Scientist: On this glutathione transferase from Hypocreales, what catches my eye is a phenylalanine set in a helix, with alanines beside it and charged residues close by. The binder is a small protein of three helices. Here are the two chains.

Target: MSQITLFTDSRVPCPQRLLLTIHELGLQIKDIREVDISKFEHKRPEILELNPFGAVPFIRDETYDPPLMLAESRAIARYLAQAYGSKDVSASLLPDPNDIVAIAKFEEAASIELTSFDAVANQLVFEELFKPYVLSDYPHSKNRDLI

Starting binder: MDREEAERLIRRFKRRYPDANLELYQLGSTVFLYELIERVARGEPLTEEAFREAFEEARRVIREARR

Structure prediction before any mutation:
């Protein structure tokens, strides 16, 4: 059992990237706190104090003192893979930290994913899912059961 | 774009970046997204089962690309 609290909205794609990674790692999250972005809970003072950018997902990892506070699903996924992956799983997900060419290719892939794919996906999510369904009272707690 | 096109893009991405497997999990949300969008286009409700099935399909696509 990790010491991680995950702040998320289980109905949006950013957290889904992270949930896919968490599931691949076999990582057990200590506590999952749903933040309903359709009701603008991510903009409430108690959330802004934890993440001043007012977005989900973010984590609090109490393995450290002070706790690690980390936002951005892509940064979180890299951290979790490094810190919580078994040796074989981490090696299968991430470049060898001593292989500068593999790291460069990994960063190229990450940049292309963000600039060429994420922007299009975010627009589709907003128009096709967020507006008609996330801004409604659809249940989203069930997606976290997939971890 | 549709779910099949998303799957083809993930396979092409894997061929181009065979050692960047964590990034397939960023792309995998695209499969989850298109599965849900296609259900909406068919007039189907976004139930808890739909979310679970879309999540499992994304996992399947990533696993096949990593094969």
């Amino acid at each position: 059992m990790s010491q991680i609290t995950l702040f998320t909205d289980s109905r949006v794609p950013c957290p889904q990237r992270l949930l896919l990674t968490i599931h691949e790692l076999g990582l057990q999250i200590k506590d999952i706190r749903e933040v309903d972005i359709s009701k603008f809970e991510h903009k409430r003072p108690e959330i802004l104090e934890l993440n001043p950018f007012g977005a989900v997902p973010f984590i609090r990892d109490e393995t450290y003192d002070p706790p690690l506070m980390l936002a951005e699903s892509r940064a979180i996924a890299r951290y979790l893979a490094q810190a919580y992956g078994s040796k074989d799983v981490s090696a299968s997900l991430l470049p060898d930290p001593n292989d500068i060419v593999a790291i460069a290719k990994f960063e190229e892939a990450a940049s292309i994913e963000l600039t060429s794919f994420d922007a299009v996906a975010n627009q589709l999510v907003f128009e096709e899912l967020f507006k008609p369904y996330v801004l409604s009272d659809y249940p989203h707690s069930k997606n976290r059961d997939l971890i | 774009m549709d779910r099949e096109e998303a799957e083809r893009l993930i396979r092409r991405f894997k061929r181009r970046y065979p050692d960047a497997n964590l990034e397939l999990y960023q792309l995998g949300s695209t499969v989850f997204l298109y599965e849900l969008i296609e259900r909406v286009a068919r007039g189907e409700p976004l139930t808890e089962e739909a979310f679970r099935e879309a999540f499992e399909e994304a996992r399947r696509v990533i696993r096949e690309a990593r094969r």

Colleague: That phenylalanine is target F106, and binder A20, L22 and E23 all pack against it. Nearby, binder Y17 and R16 reach target E108, while helix 2, the binder's central helix, covers much of the remaining site. Keep in mind that the structures and the outcomes we discuss are all computed; none has been measured.

Scientist: Start with the triple mutant Y17F+Q26R+E48M. Y17, in the loop after helix 1, hydrogen-bonds to target E108 and packs on E108, A109 and I112. Q26, in helix 2, lies against target R17, R74 and E113. E48, at the start of helix 3, touches target K142. What happens?

Colleague: Predicted affinity is much lower, so the starting design remains the current lead. The model finds no placement of this mutant that it trusts, which leaves no new contacts to read. One plausible inference is that Q26R sets a positive charge beside target R17 and R74, but three mutations arrive together and none can be singled out.

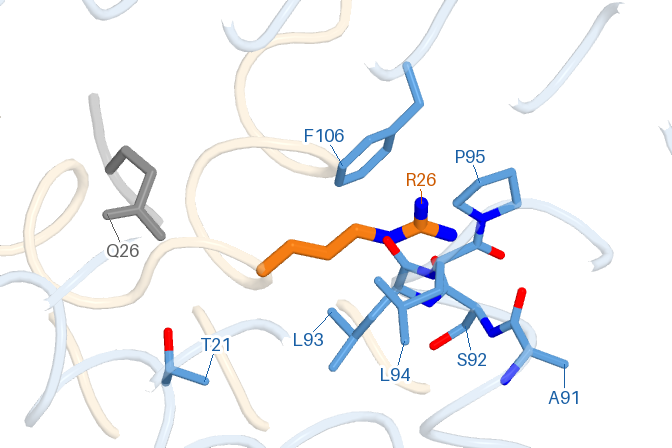
Close-up of Q26R laid onto the earlier design's pose, with the old side chain in gray, the new one in orange and target residues including T21, S92, L93 and F106 in blue. Here and below, any dashes link polar atoms that lie close in one sampled model; the text goes by what most predictions agree on, which may be fewer bonds.

Scientist: Next, L33A+L46P+R52S. L33 packs on target A121, V125 and L129 from helix 2, L46 on target Y133 from the second loop, and R52 on target L146 from helix 3.

Colleague: This one is expected to be a stronger binder, and it becomes the current lead. Yet A33 only grazes target V125 and L129, P46 still rests on Y133, and S52 has no lasting contact. Binder I37 picks up target L124. Those contacts don't account for the gain, and the three mutations can't be separated.

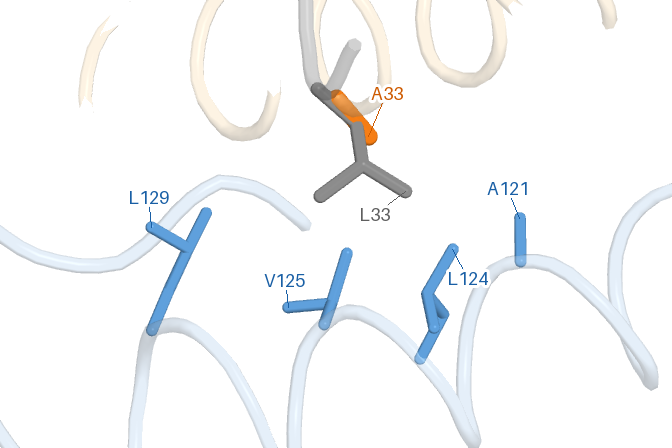
Close-up of L33A with target residues A121, L124, V125 and L129.

Scientist: Now two acids, R16E+Q26E. R16, near the end of helix 1, forms a salt bridge with target E108, though target K105 is a like charge close by. Q26 still packs on target R17, R74 and E113.

Colleague: A predicted loss, so the lead stays. E26 does form salt bridges with target R17 and R74, but it also sits near the like charge of E113. E16 holds no steady contact. Perhaps the lost pairing between R16 and E108 costs more than the new bridges return, though the mutant doesn't isolate either change.

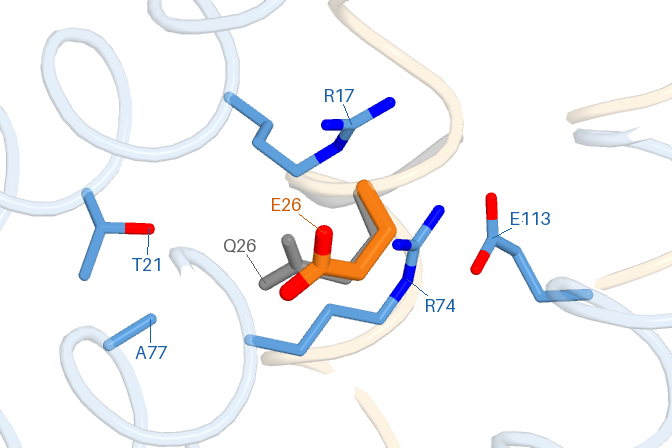
Close-up of Q26E with target residues R17, T21, R74, A77 and E113.

Scientist: What about F32Y alone? F32 is in helix 2 and packs on target P13 and Q16.

Colleague: The change is predicted to boost binding, and Y32 is carried forward in a new current lead. Its side chain hydrogen-bonds to the backbone of target R11 and packs on R11 as well as P13 and Q16. The likely reason is that the added hydroxyl gains a polar partner while the aromatic ring is kept.

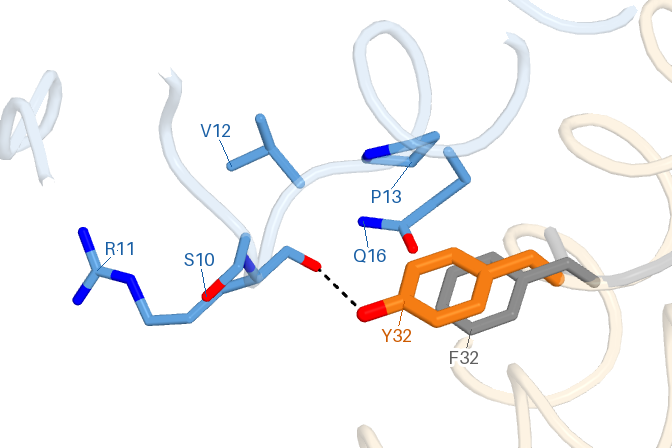
Close-up of F32Y with target residues S10, R11, V12, P13 and Q16.

Scientist: Then L27S, also in helix 2. L27 packs on target E113 and F117.

Colleague: Predicted affinity decreases, and the lead is unchanged. S27 keeps target F117 but lets go of E113. Binder I10 now reaches F117 and F13 reaches target I112, without rescuing the mutant. Serine is smaller and more polar than leucine, so it probably covers this greasy patch less well.

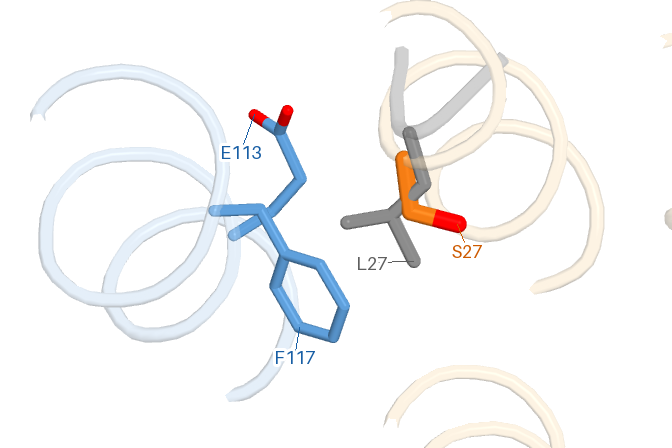
Close-up of L27S with target residues E113 and F117.

Scientist: Three more in helix 2: G28A+Y32F+I37L. G28 only brushes target L20. Y32 has its hydrogen bond to the backbone of target R11 and its packing on R11, P13 and Q16. I37 packs on target L124, E128 and L129.

Colleague: It is expected to be a much weaker binder, and the lead holds. A28 brushes L20 just as before. F32 retains P13 and Q16 but loses R11 entirely, and L37 exchanges L129 for V125. Losing the tyrosine's hydrogen bond is a reasonable suspect, given what F32Y did alone, but the blame can't be divided with certainty.

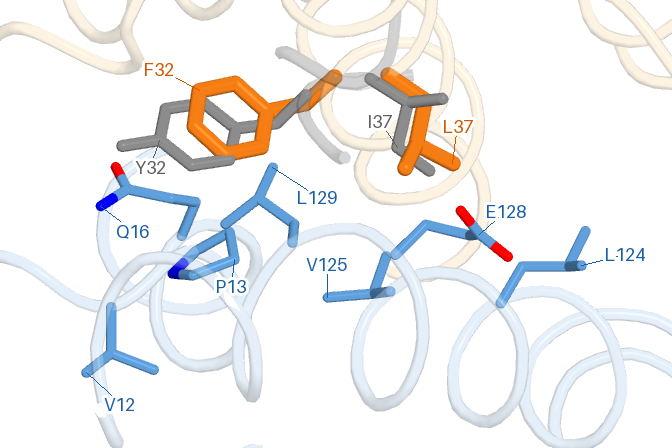
Close-up of Y32F and I37L with target residues including P13, Q16, L124, V125 and L129.

Scientist: Does the loop position accept a greasy residue without a ring? The mutant is Y17L+I37L. Y17 hydrogen-bonds to target E108 and packs on E108, A109 and I112; I37 packs on target L124, E128 and L129.

Colleague: There is a large predicted loss, and the lead stays put. L17 has no lasting contact with the target at all, while L37 again takes V125 in place of L129. Farther away, Y32 loses its contacts with target R11. Leucine has neither the ring nor the hydroxyl of tyrosine, which may explain the empty spot at 17, but I37L is present too.

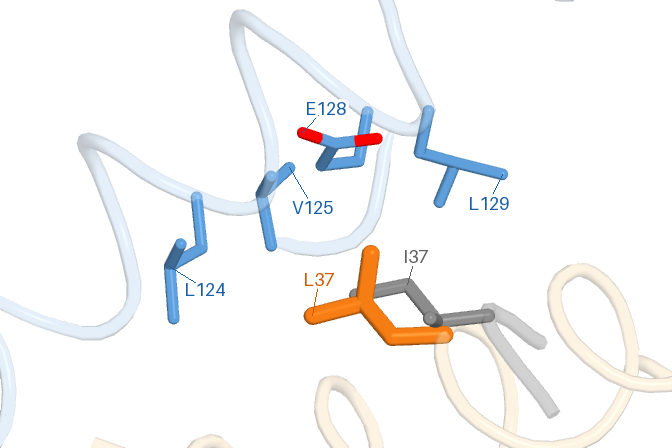
Close-up of I37L with target residues L124, V125, E128 and L129.

Scientist: Turn to helix 3 and R59Q. R59 both hydrogen-bonds to and packs on target H23.

Colleague: Predicted affinity is lower, so R59 stays in the lead. Q59 keeps the hydrogen bond to H23 but not the packing. Binder Y32 also stops packing on target R11, and I37 leaves L124. My inference is that the shorter glutamine covers H23 less fully than arginine does.

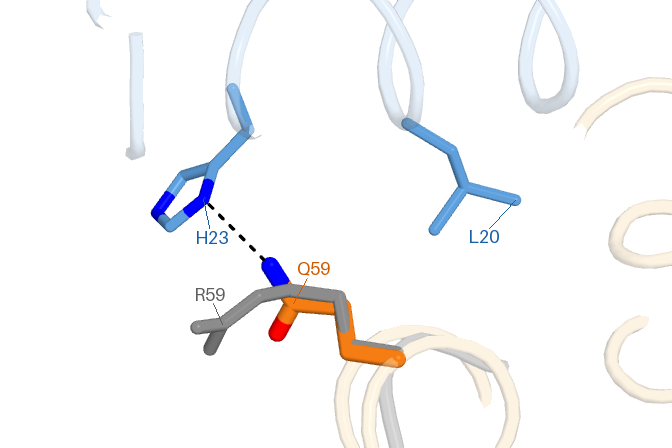
Close-up of R59Q with target residues L20 and H23.

Scientist: Now F13L+E23Q. F13, in helix 1, packs on target A109 and F117. E23, in helix 2, packs on target F106, A109 and A110, with the like charge of E113 nearby.

Colleague: Predicted affinity is essentially unchanged, and the lead is kept. L13 holds A109 but loses F117. Q23 keeps all three of its packing partners and no longer carries a charge toward E113. Binder R16 loses its salt bridge with target E108. Small gains and losses may be cancelling, but the pair can't show which.

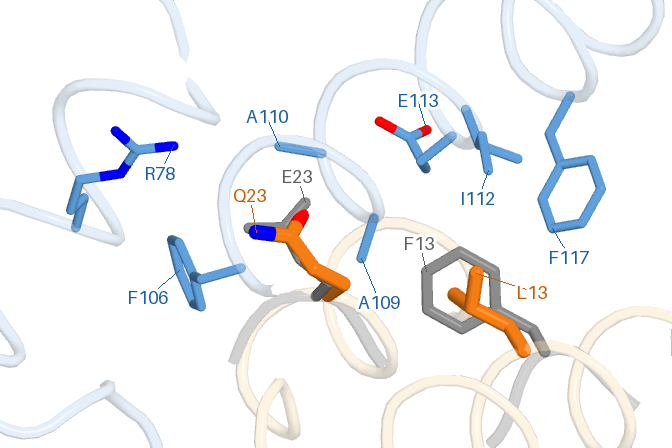
Close-up of F13L and E23Q with target residues including F106, A109, A110, E113 and F117.

Scientist: A20I+F55I, then. A20 is the small loop residue against target F106, and F55 in helix 3 packs on target L19, L20 and H23.

Colleague: The mutant is predicted to bind far more weakly, and the lead doesn't move. I20 adds target K105 to F106, whereas I55 keeps only L20. Isoleucine lacks the broad ring of phenylalanine, so poorer cover at 55 is one possible cause; the change at 20 could equally contribute.

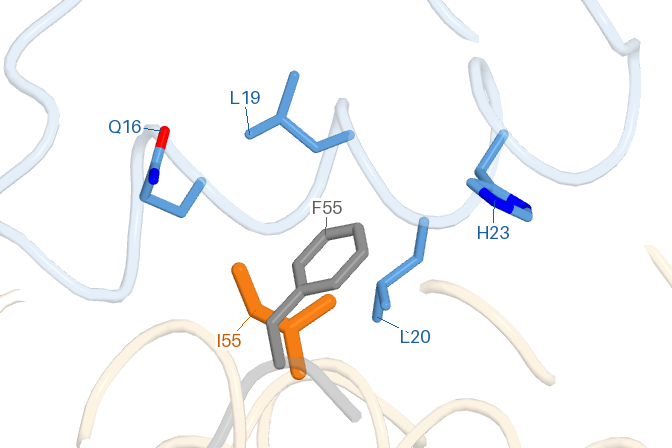
Close-up of F55I with target residues Q16, L19, L20 and H23.

Scientist: I37V comes by itself. I37 packs on target L124, E128 and L129.

Colleague: No real change is predicted, so the lead keeps I37. V37 still packs on L124 and E128 but gives up L129. Valine is only slightly smaller and just as greasy, which probably makes it an acceptable stand-in.

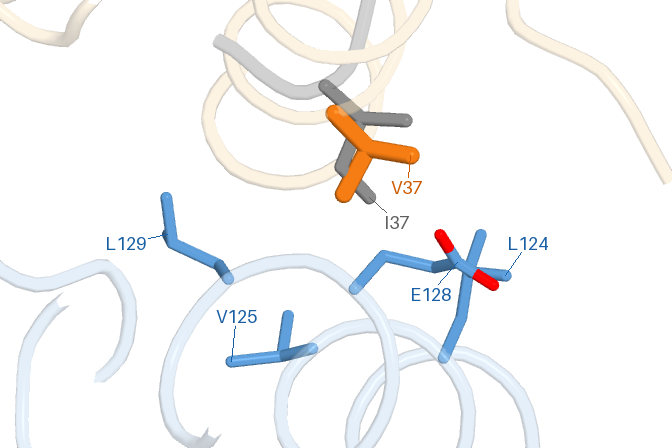
Close-up of I37V with target residues L124, V125, E128 and L129.

Scientist: Y17I+R59Q returns to two familiar positions: Y17 with its hydrogen bond to target E108 and packing on E108, A109 and I112, and R59 on target H23.

Colleague: Again predicted affinity drops, and the lead is retained. I17 packs on target K105 and A109, missing E108 and I112. Q59 keeps only its hydrogen bond to H23. Y32 and F51 both lose target R11. Since R59Q alone already lowers predicted affinity, this mutant can't tell us how much Y17I adds.

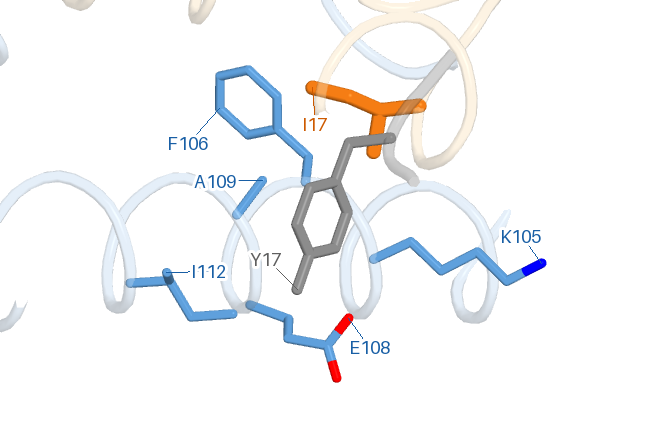
Close-up of Y17I with target residues K105, F106, E108, A109 and I112.

Scientist: Can A20 grow if nothing else changes? In A20M, the old alanine packs only on target F106.

Colleague: It is expected to be a weaker binder, and A20 remains in the lead. M20 actually touches more: target K105, F106 and A109. The contact list therefore doesn't explain the loss. Methionine may simply be too bulky here, but that is a guess from size.

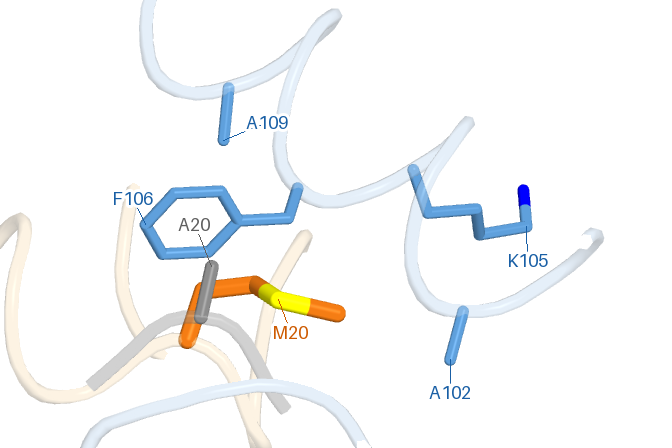
Close-up of A20M with target residues A102, K105, F106 and A109.

Scientist: Next is Y25L+E44Y+F55M. Y25, in helix 2, packs on target L20, E24 and L93 and hydrogen-bonds to E24. E44, in the second loop, has no steady contact. F55 packs on target L19, L20 and H23.

Colleague: The combination is predicted to diminish binding, leaving the lead as it was. L25 keeps E24 and L93 but loses L20 and the hydrogen bond, Y44 still touches nothing steadily, and M55 packs on Q16 and L20. Leucine can't replace the tyrosine's hydrogen bond, which may matter, but the three effects remain tangled.

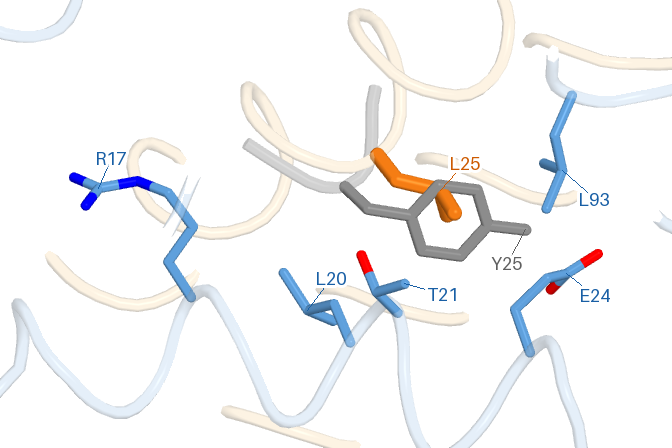
Close-up of Y25L with target residues R17, L20, T21, E24 and L93.

Scientist: Back to the loop with Y17F+I37L. As before, Y17 hydrogen-bonds to target E108 and packs on E108, A109 and I112, and I37 packs on target L124, E128 and L129.

Colleague: Predicted affinity barely shifts, and the lead stands. F17 loses the hydrogen bond but keeps all three packing partners, and L37 again swaps L129 for V125. Compare Y17L+I37L, made from the same lead: only the residue at 17 differs, and leucine does far worse. That suggests the ring counts for more than the hydroxyl.

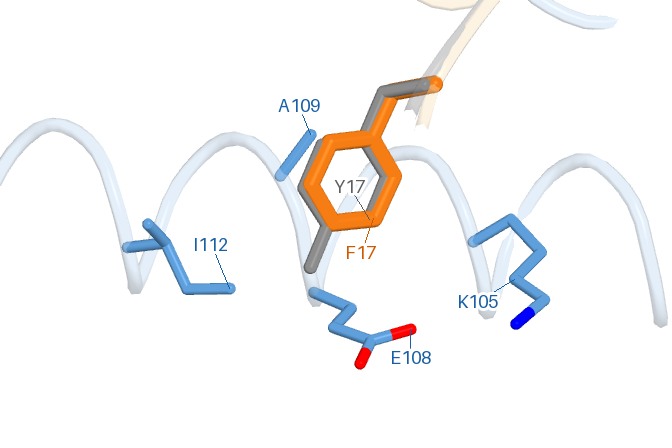
Close-up of Y17F with target residues K105, E108, A109 and I112.

Scientist: And F13Y+A20L? F13 packs on target A109 and F117, and A20 on target F106.

Colleague: A large predicted loss; the lead is untouched. Y13 gains a hydrogen bond to the backbone of target A109 and packs on A109, I112 and F117, while L20 reaches P95, K105 and F106. More contacts, yet a poorer prediction, so the contacts don't explain it. Added bulk at 20 is a plausible culprit after A20M, but F13Y isn't cleared.

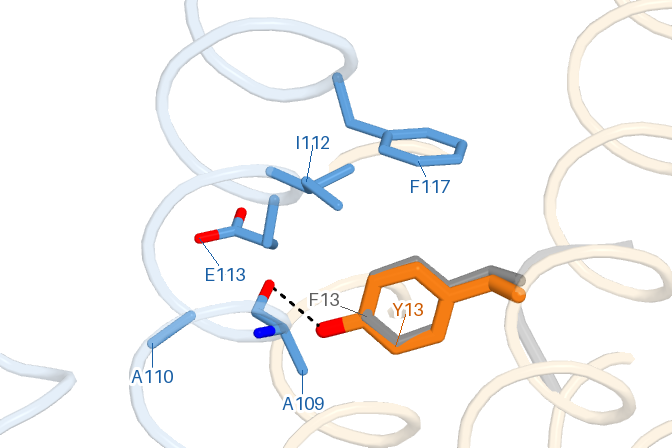
Close-up of F13Y with target residues A109, A110, I112, E113 and F117.

Scientist: N21V+Q26M makes helix 2 greasier. N21 packs on target L93 and hydrogen-bonds to the backbone of S92; Q26 packs on target R17, R74 and E113.

Colleague: Here the prediction is a gain, and the pair enters a new current lead. V21 loses the hydrogen bond but packs on S92 and L93. M26 keeps its old partners and adds target A77. Perhaps an uncharged, flexible side chain suits position 26, where both charges lie nearby, though the credit can't be split.

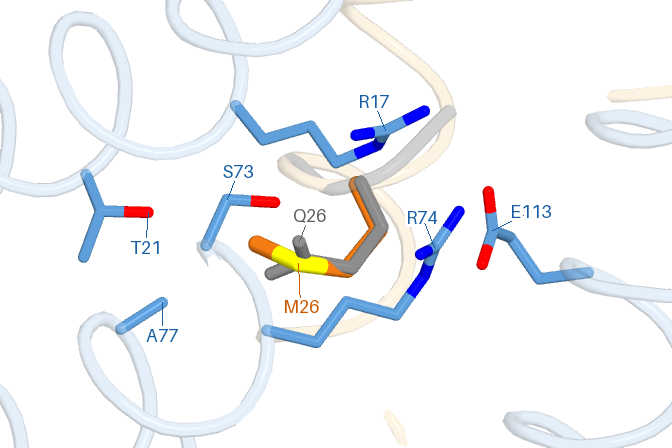
Close-up of Q26M with target residues R17, T21, S73, R74, A77 and E113.

Scientist: L27I+A33Q, also in helix 2. L27 packs on target E113 and F117, and A33 on target P13.

Colleague: Predicted affinity falls, and the lead survives. I27 keeps both partners, while Q33 leaves P13 for V125. Y32 loses its hydrogen bond to the backbone of target R11. A polar glutamine against greasy V125 may be a poor match, but L27I could share the cost.

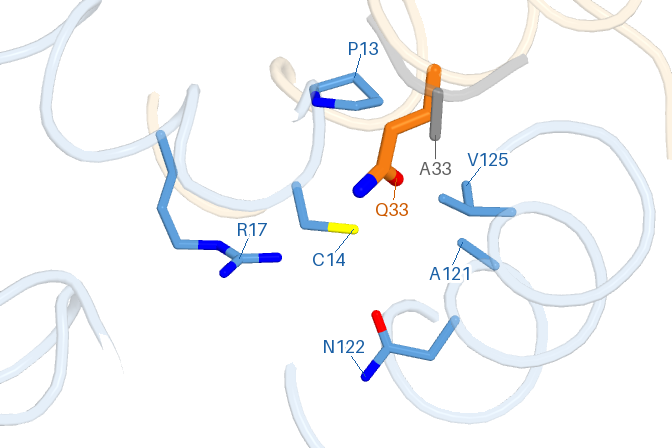
Close-up of A33Q with target residues P13, C14, R17, A121, N122 and V125.

Scientist: So which design is best overall?

Colleague: The N21V+Q26M mutant, which also carries L33A, L46P, R52S and F32Y. It is predicted to bind far more strongly than the starting design.

Final binder: MDREEAERLIRRFKRRYPDAVLELYMLGSTVYAYELIERVARGEPPTEEAFSEAFEEARRVIREARR

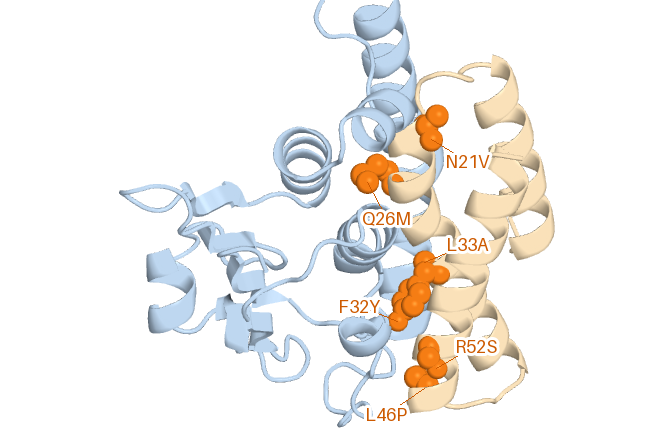
The whole final complex, with the target in pale blue, the binder in pale orange and the side chains that differ from the start as orange spheres.

Scientist: What does this target want from a binder, then?

Colleague: The predictions favor a greasy central helix with a few well-placed polar groups. L22 sits on target F106 and L93, and L27 on E113 and F117. Keep leucine at 27: serine alone lowers predicted affinity, and isoleucine appears only in a losing pair. At 32, tyrosine is the clearest gain, joining ring packing to a hydrogen bond with the backbone of target R11.

At 17, favor an aromatic ring beside target A109 and I112. At 20, stay small: methionine alone is worse, and isoleucine and leucine occur only in losing pairs. Keep arginine at 59 for target H23. Position 37 is more forgiving, since valine changes little.

Other advice is softer because mutations came together. Methionine at 26 belongs to a winning pair, while arginine and glutamate there belong to losing sets, so avoid a charge. Phenylalanine at 55 looks worth keeping over isoleucine or methionine, as does R16 opposite target E108. Alanine at 33 came in with a gain and glutamine with a loss. Above all, don't just count contacts: the larger residues at 20 touch more of the target and are still predicted to bind less well.